# Nanobody mutations against a DUF1788 domain-containing protein

The target is a DUF1788 domain-containing protein from Bacteroidota.

Target sequence: MTITQLYEQLANKDFQDPTTGNLYFPAYMYMYDPEQEYQIQAEIQNIRDRLYRPNSYLNVLVIDIFQEFLSFLKGNNFGKKTKYEFFLEQETIKPEKVDESLKRDANSDRFINYLHTRIQEHFSVSGDFEVGYVLVHGFGAIFPYLRASKFLNNFEKYISSRYKIILFYPGEAKEHYNLFGLLNDENLYRAIKLLN

Starting nanobody, numbered sequentially along the chain: QVQLVESGGGLVQAGGSLRLSCAASGSIYSAPKLGWYRQAPGKQRELVATINSLGFTNYADSVKGRFTISRDNAKNTVYLQMNSLKPEDTAVYYCRHDVGYGDEEISYWGQGTQVTVSS

All complexes here are computer models, and all binding outcomes are predictions rather than measurements.

## Proline in place of Gly102, leucine in place of Asp103

Does this CDR3 mutant gain or lose predicted affinity relative to the starting nanobody?

It loses a great deal, so the start remains the working design. Gly102 makes backbone hydrogen bonds to the target's Tyr169 and Pro170, while Asp103 forms a salt bridge with the target's Arg147. Proline lacks a backbone NH and leucine lacks a charge, which may explain the loss, but the mutant's position on the target is too uncertain to assign contacts.

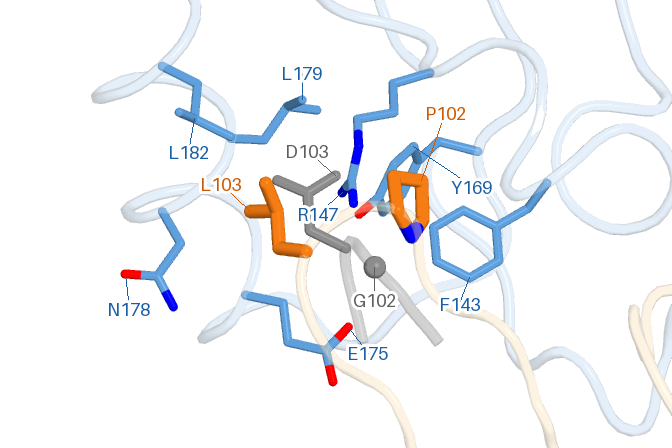
Proline in place of Gly102 and leucine in place of Asp103 near the target's Arg147 and Tyr169, with old side chains gray, new ones orange and target residues blue. In every panel, a dashed line is a polar contact in that particular model; the text counts only contacts that most of the models share.

## Asparagine in place of Ser30, arginine in place of Asn58

Which way does predicted affinity move with these CDR1 and CDR2 mutations?

Upward, and this becomes the working design. Asn30 keeps serine's contacts and adds a hydrogen bond to the backbone of the target's Pro34. Where Asn58 only grazes the surface, the long, positive Arg58 forms salt bridges with the target's Glu91 and Asp99. Either mutation could account for the gain, which comes despite the binder's Asp103 losing its salt bridge.

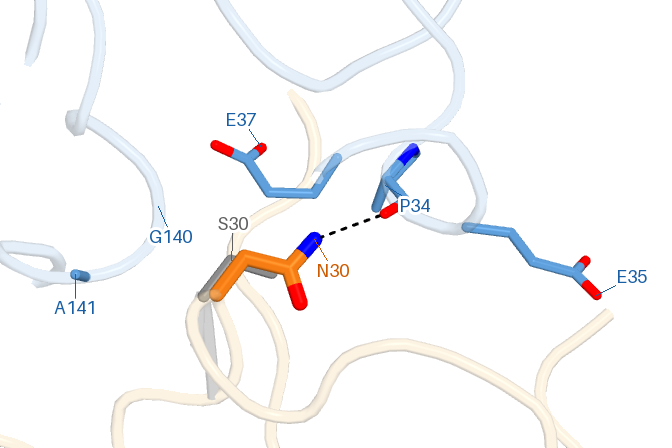
Asparagine in place of Ser30, beside the target's Pro34, Glu37 and Gly140.

## Phenylalanine in place of Leu54, methionine in place of Gly100

Do these CDR2 and CDR3 mutations hurt predicted binding?

No, they help, and both join the working design. Leu54 touches the target's Phe66, Leu70 and Leu102; the larger ring also reaches Phe69, Leu73 and Tyr145. Gly100 makes little contact, whereas Met100 lies against the target's Gly140, Phe143, Tyr169 and Pro170. Both plausibly bury more nonpolar surface. The binder's Asp103 also regains its salt bridge.

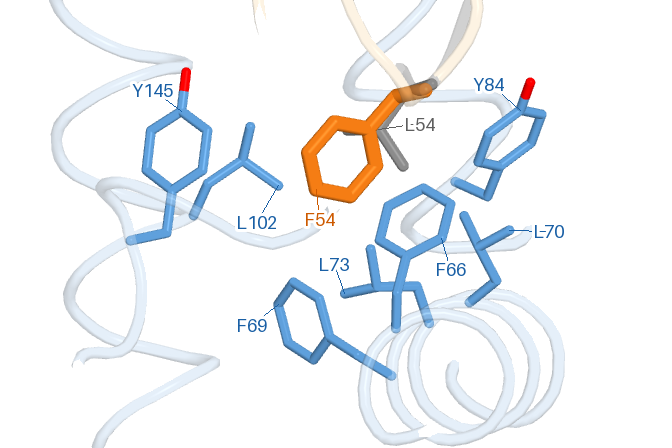
Phenylalanine in place of Leu54, among the target's Phe66, Phe69, Leu70 and Tyr145.

## Proline in place of Ser27, tyrosine in place of Ser53

Is affinity predicted to be gained or lost with these CDR1 and CDR2 mutations?

Lost, so both serines stay. Tyr53 still touches the target's Phe66 and Ala141 but gives up serine's hydrogen bond to the Ala141 backbone, adding bulk without new partners. Pro27 contacts the target's Glu35 instead of Glu37, and the binder's Val2 and Tyr29 each lose a hydrogen bond, so either site could be responsible.

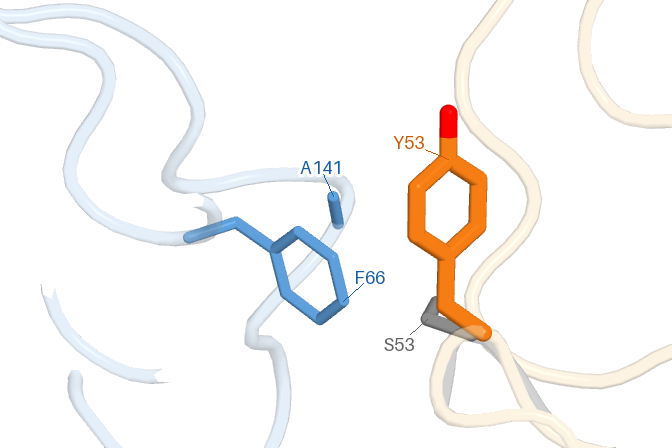
Tyrosine in place of Ser53, next to the target's Phe66 and Ala141.

## Isoleucine in place of Phe54, lysine in place of Glu104

In which direction does this CDR2 and CDR3 mutant take modeled affinity?

Downward, and the working design stands. Ile54 falls short of the target's Phe69 and Leu73 and loses the backbone hydrogen bond to Tyr84. Lys104 replaces a residue that makes little contact and brings positive charge near the target's Lys174. Poorer filling and repulsion may both contribute.

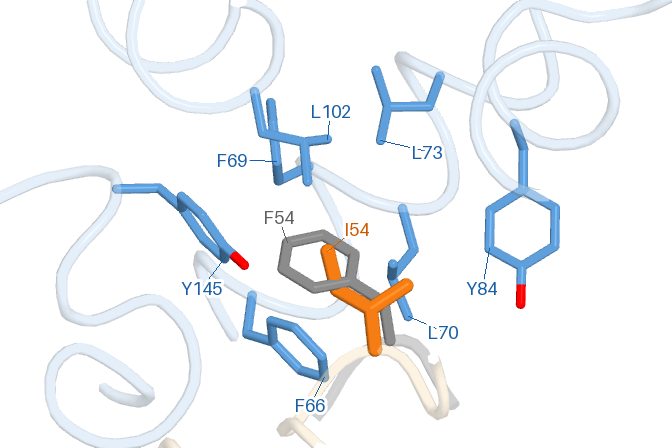
Isoleucine in place of Phe54, among the target's Phe66, Phe69, Leu73 and Tyr84.

## Glutamate in place of Asn52, glycine in place of Asp103

Is binding expected to suffer from these CDR2 and CDR3 mutations?

Yes, and neither is kept. Asn52 has no lasting contact; Glu52 hydrogen-bonds to the target's Tyr145 but sits near the like charges of Glu91 and Asp99. Gly103 retains backbone bonds to the target's Arg147 and Tyr169 while losing aspartate's salt bridge and side-chain hydrogen bond. The charge match seems poorer at both sites.

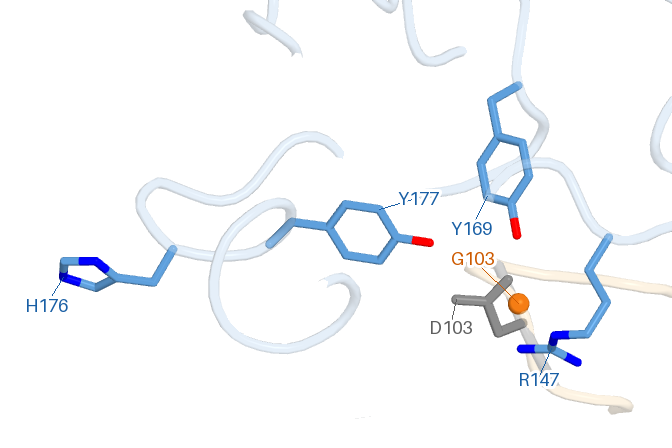
Glycine in place of Asp103, beside the target's Arg147 and Tyr169.

## Phenylalanine in place of Pro32, glycine in place of Glu104

Does this CDR1 and CDR3 mutant gain or lose predicted affinity?

It gains, becoming the working design. Phe32 rests on the target's Phe143, as proline does, and position 104 still only brushes that residue. Elsewhere, the binder's Tyr108 gains a hydrogen bond to the target's Glu35, while a few packing contacts lapse. Ring-to-ring packing or a more flexible loop might help, but the contacts offer no clear explanation.

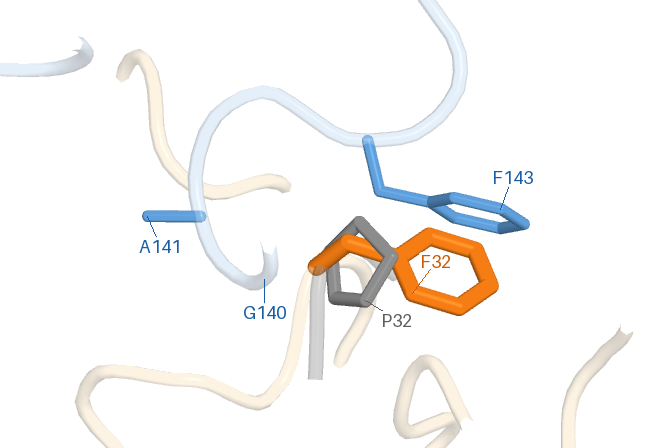
Phenylalanine in place of Pro32, beside the target's Phe143.

## Threonine in place of Tyr29, proline in place of Thr57

Where does predicted affinity go with these CDR1 and CDR2 mutations?

It stays about level, and the working design is unchanged. Tyr29 hydrogen-bonds to the target's Asp64 and Gln67 and leans on Phe66 and Ala141, while the short Thr29 scarcely reaches the surface. Position 57 is peripheral with either residue. The tyrosine's many contacts may matter less than they appear to.

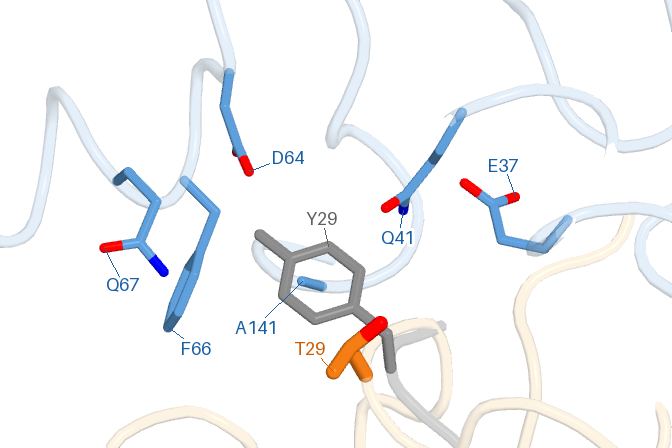
Threonine in place of Tyr29, near the target's Asp64, Phe66 and Gln67.

## Proline in place of Thr57, proline in place of Glu105

Do these prolines in CDR2 and CDR3 hurt predicted binding?

No, it is essentially unchanged, and neither is carried forward. Like threonine, Pro57 only skims the target's Glu91. Pro105 settles against the target's Phe143, which glutamate hardly touches. Neither removes a hydrogen bond to the target, probably why both are tolerated.

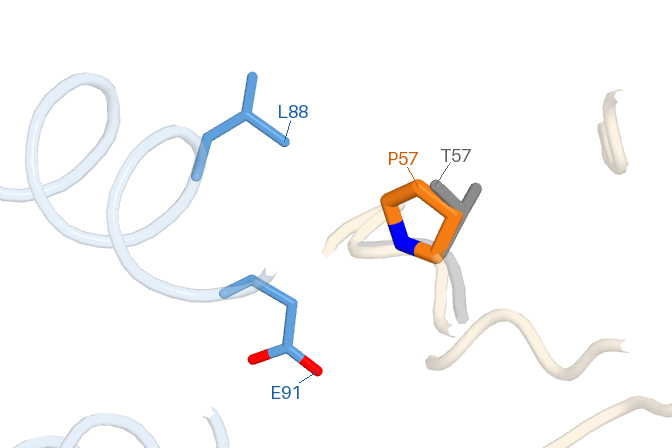
Proline in place of Thr57, near the target's Leu88 and Glu91.

## Alanine in place of Ser53, proline in place of Gly102

Does this CDR2 and CDR3 mutant gain or lose modeled affinity?

It loses heavily and is dropped. Ala53 has no hydroxyl to bond with the backbone of the target's Ala141. Pro102 touches the target's Tyr169, Pro170 and Gly171 but makes neither of glycine's backbone hydrogen bonds. Both mutants carrying Pro102 fare far worse, suggesting that packing cannot replace this backbone pairing.

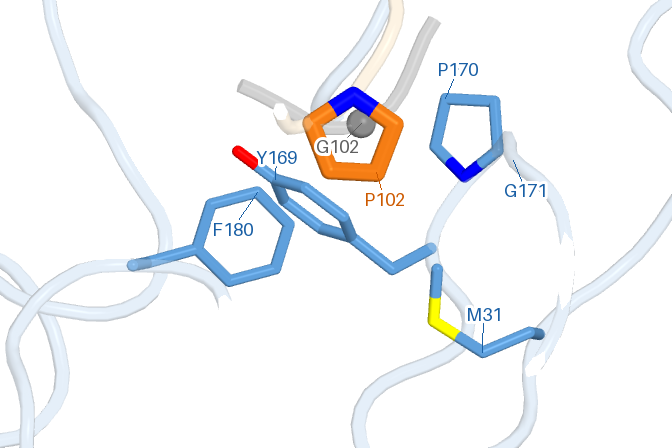
Proline in place of Gly102, against the target's Tyr169, Pro170 and Gly171.

## Arginine in place of Phe32, threonine in place of Arg58

Which way do these CDR1 and CDR2 mutations move predicted affinity?

Downward, so neither is adopted. Arg32 keeps contact with the target's Phe143 and adds Pro144, but finds no charged partner. The short, neutral Thr58 loses the salt bridges to the target's Glu91 and Asp99. That is a likely cost, though the binder's Tyr108 also lets go of the target's Glu35.

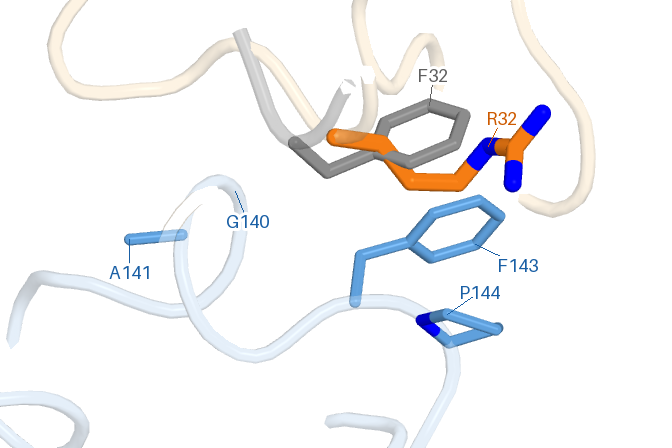
Arginine in place of Phe32, beside the target's Phe143 and Pro144.

## Tyrosine in place of Phe32, arginine in place of Tyr101

Does this CDR1 and CDR3 mutant harm predicted binding?

No, it is about the same, and the working design stands. Tyr32 preserves an aromatic ring against the target's Phe143. Arg101 keeps tyrosine's contact with the target's Pro34 but loses Gly171 and Glu172, forming no salt bridge with the latter. Both positions appear to allow some variation.

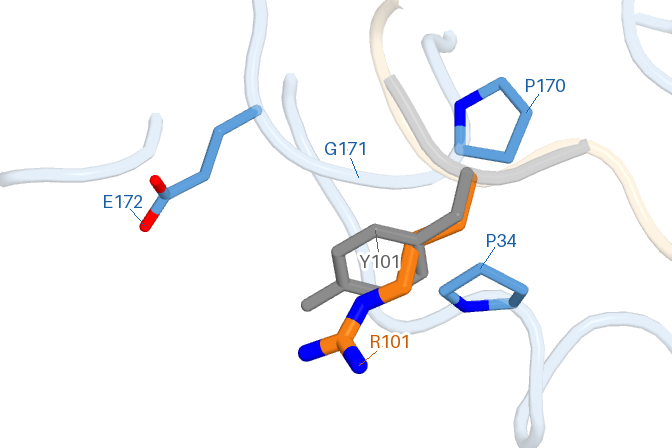
Arginine in place of Tyr101, near the target's Pro34, Gly171 and Glu172.

## Alanine in place of Ser53, glutamate in place of Gly102

Is predicted affinity gained or lost with this CDR2 and CDR3 pair?

Lost, and the mutant is set aside. Ala53 again forfeits its hydrogen bond. Glu102 keeps glycine's backbone bonds and adds a bond to the backbone of the target's Glu172, but brings two negative side chains together. The drop is smaller than with Ala53 and Pro102, consistent with the backbone pairing being valuable.

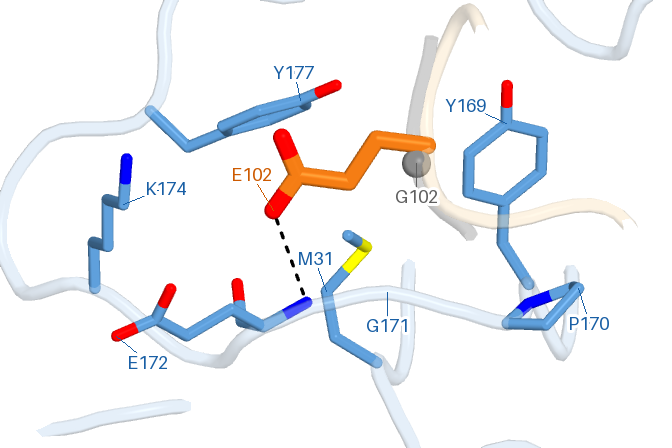
Glutamate in place of Gly102, beside the target's Tyr169, Pro170 and Glu172.

## Valine in place of Phe56, isoleucine in place of Asp103

In which direction is affinity expected to move with these CDR2 and CDR3 mutations?

Downward, leaving the working design as it is. Phe56 covers the target's Tyr84, Phe87, Leu88, Glu91 and Val98, a largely nonpolar patch that valine seems too small to fill. Ile103 trades a backbone hydrogen bond with the target's Arg147 for contact with Asn178 and Leu179. New hydrogen bonds from the binder's Asn52 and Thr57 apparently do not compensate.

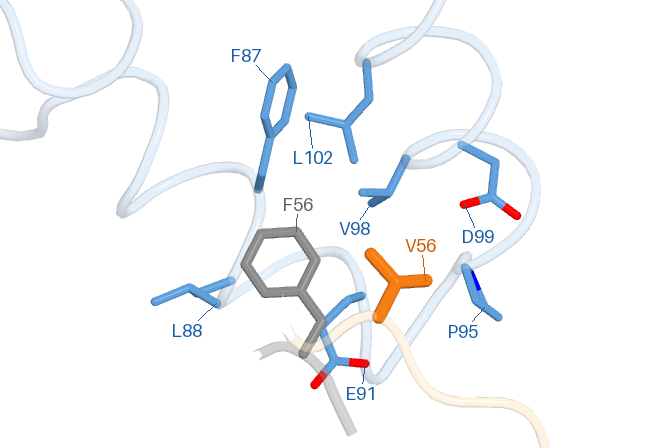
Valine in place of Phe56, near the target's Phe87, Leu88 and Val98.

## Glycine in place of Ser53, leucine in place of Phe54

Do these neighboring CDR2 mutations hurt modeled binding?

Yes, and both are discarded. Gly53 loses the hydrogen bond to the target's Ala141 and only grazes Phe66. Leu54 keeps the backbone bond to the target's Tyr84 but no longer reaches Phe69, Leu70 or Tyr145. The smaller side chains probably leave this surface underfilled.

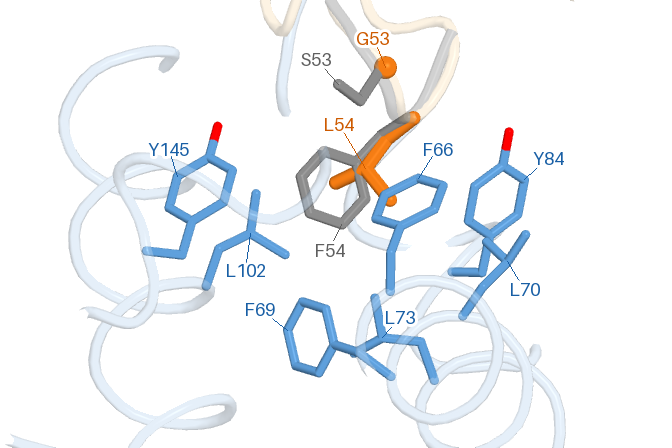
Glycine in place of Ser53 and leucine in place of Phe54, near the target's Phe66, Phe69 and Leu70.

## Glycine in place of Met100, phenylalanine in place of Tyr101

Does this CDR3 mutant gain or lose predicted affinity?

It loses and is not kept. Gly100 gives up methionine's packing against the target's Phe139, Gly140, Phe143, Tyr169 and Pro170. Phe101 keeps all of tyrosine's contacts, so the missing methionine is the likelier cause.

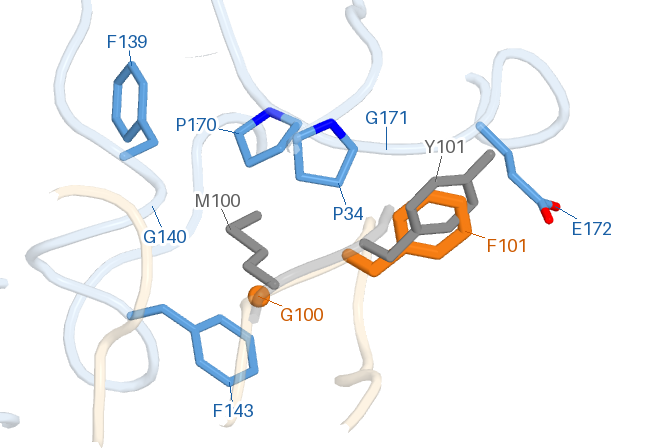
Glycine in place of Met100 and phenylalanine in place of Tyr101, near the target's Phe139, Phe143 and Pro170.

## The final design and what the target favors

The best design carries Asn30, Phe32, Phe54, Arg58, Met100 and Gly104. It is predicted to bind far better than the start, with a confidently modeled interface.

Final sequence: QVQLVESGGGLVQAGGSLRLSCAASGSIYNAFKLGWYRQAPGKQRELVATINSFGFTRYADSVKGRFTISRDNAKNTVYLQMNSLKPEDTAVYYCRHDVMYGDGEISYWGQGTQVTVSS

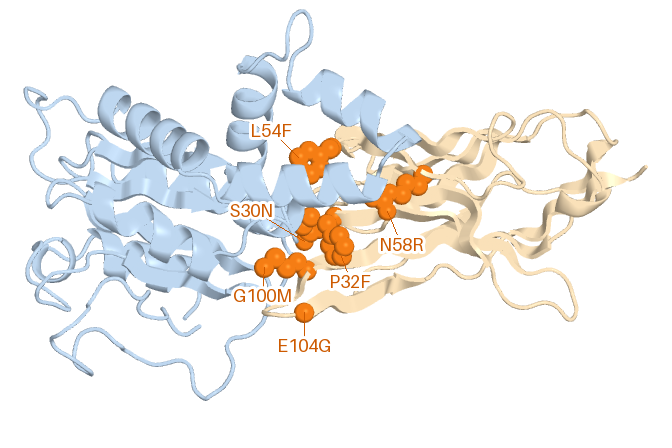
The final complex, with the target pale blue, the binder pale orange and side chains that differ from the start as orange spheres.

Because the mutations come in pairs, individual roles are inferred. The predictions favor large nonpolar side chains at three binder positions: phenylalanine at 54 against the target's Phe66, Phe69 and Leu70, phenylalanine at 56 against Phe87, Leu88 and Val98, and methionine at 100 between Phe143 and Tyr169. An aromatic ring at 32 also suits the target's Phe143.

Around these, they favor the binder's Arg58 facing the target's Glu91 and Asp99, Asp103 near the target's Arg147, and Gly102 for backbone pairing with the target's Tyr169 and Pro170. The binder's Ser53, and possibly Asn30, supply useful hydrogen bonds to the target's backbone. Binder positions 29, 57, 101 and 105 look more forgiving.

The predictions weigh most heavily against proline at binder position 102. They also discourage smaller side chains at 54, 56 and 100, removing the Ser53 hydroxyl, and placing like charges near the target's Glu91, Asp99, Glu172 or Lys174.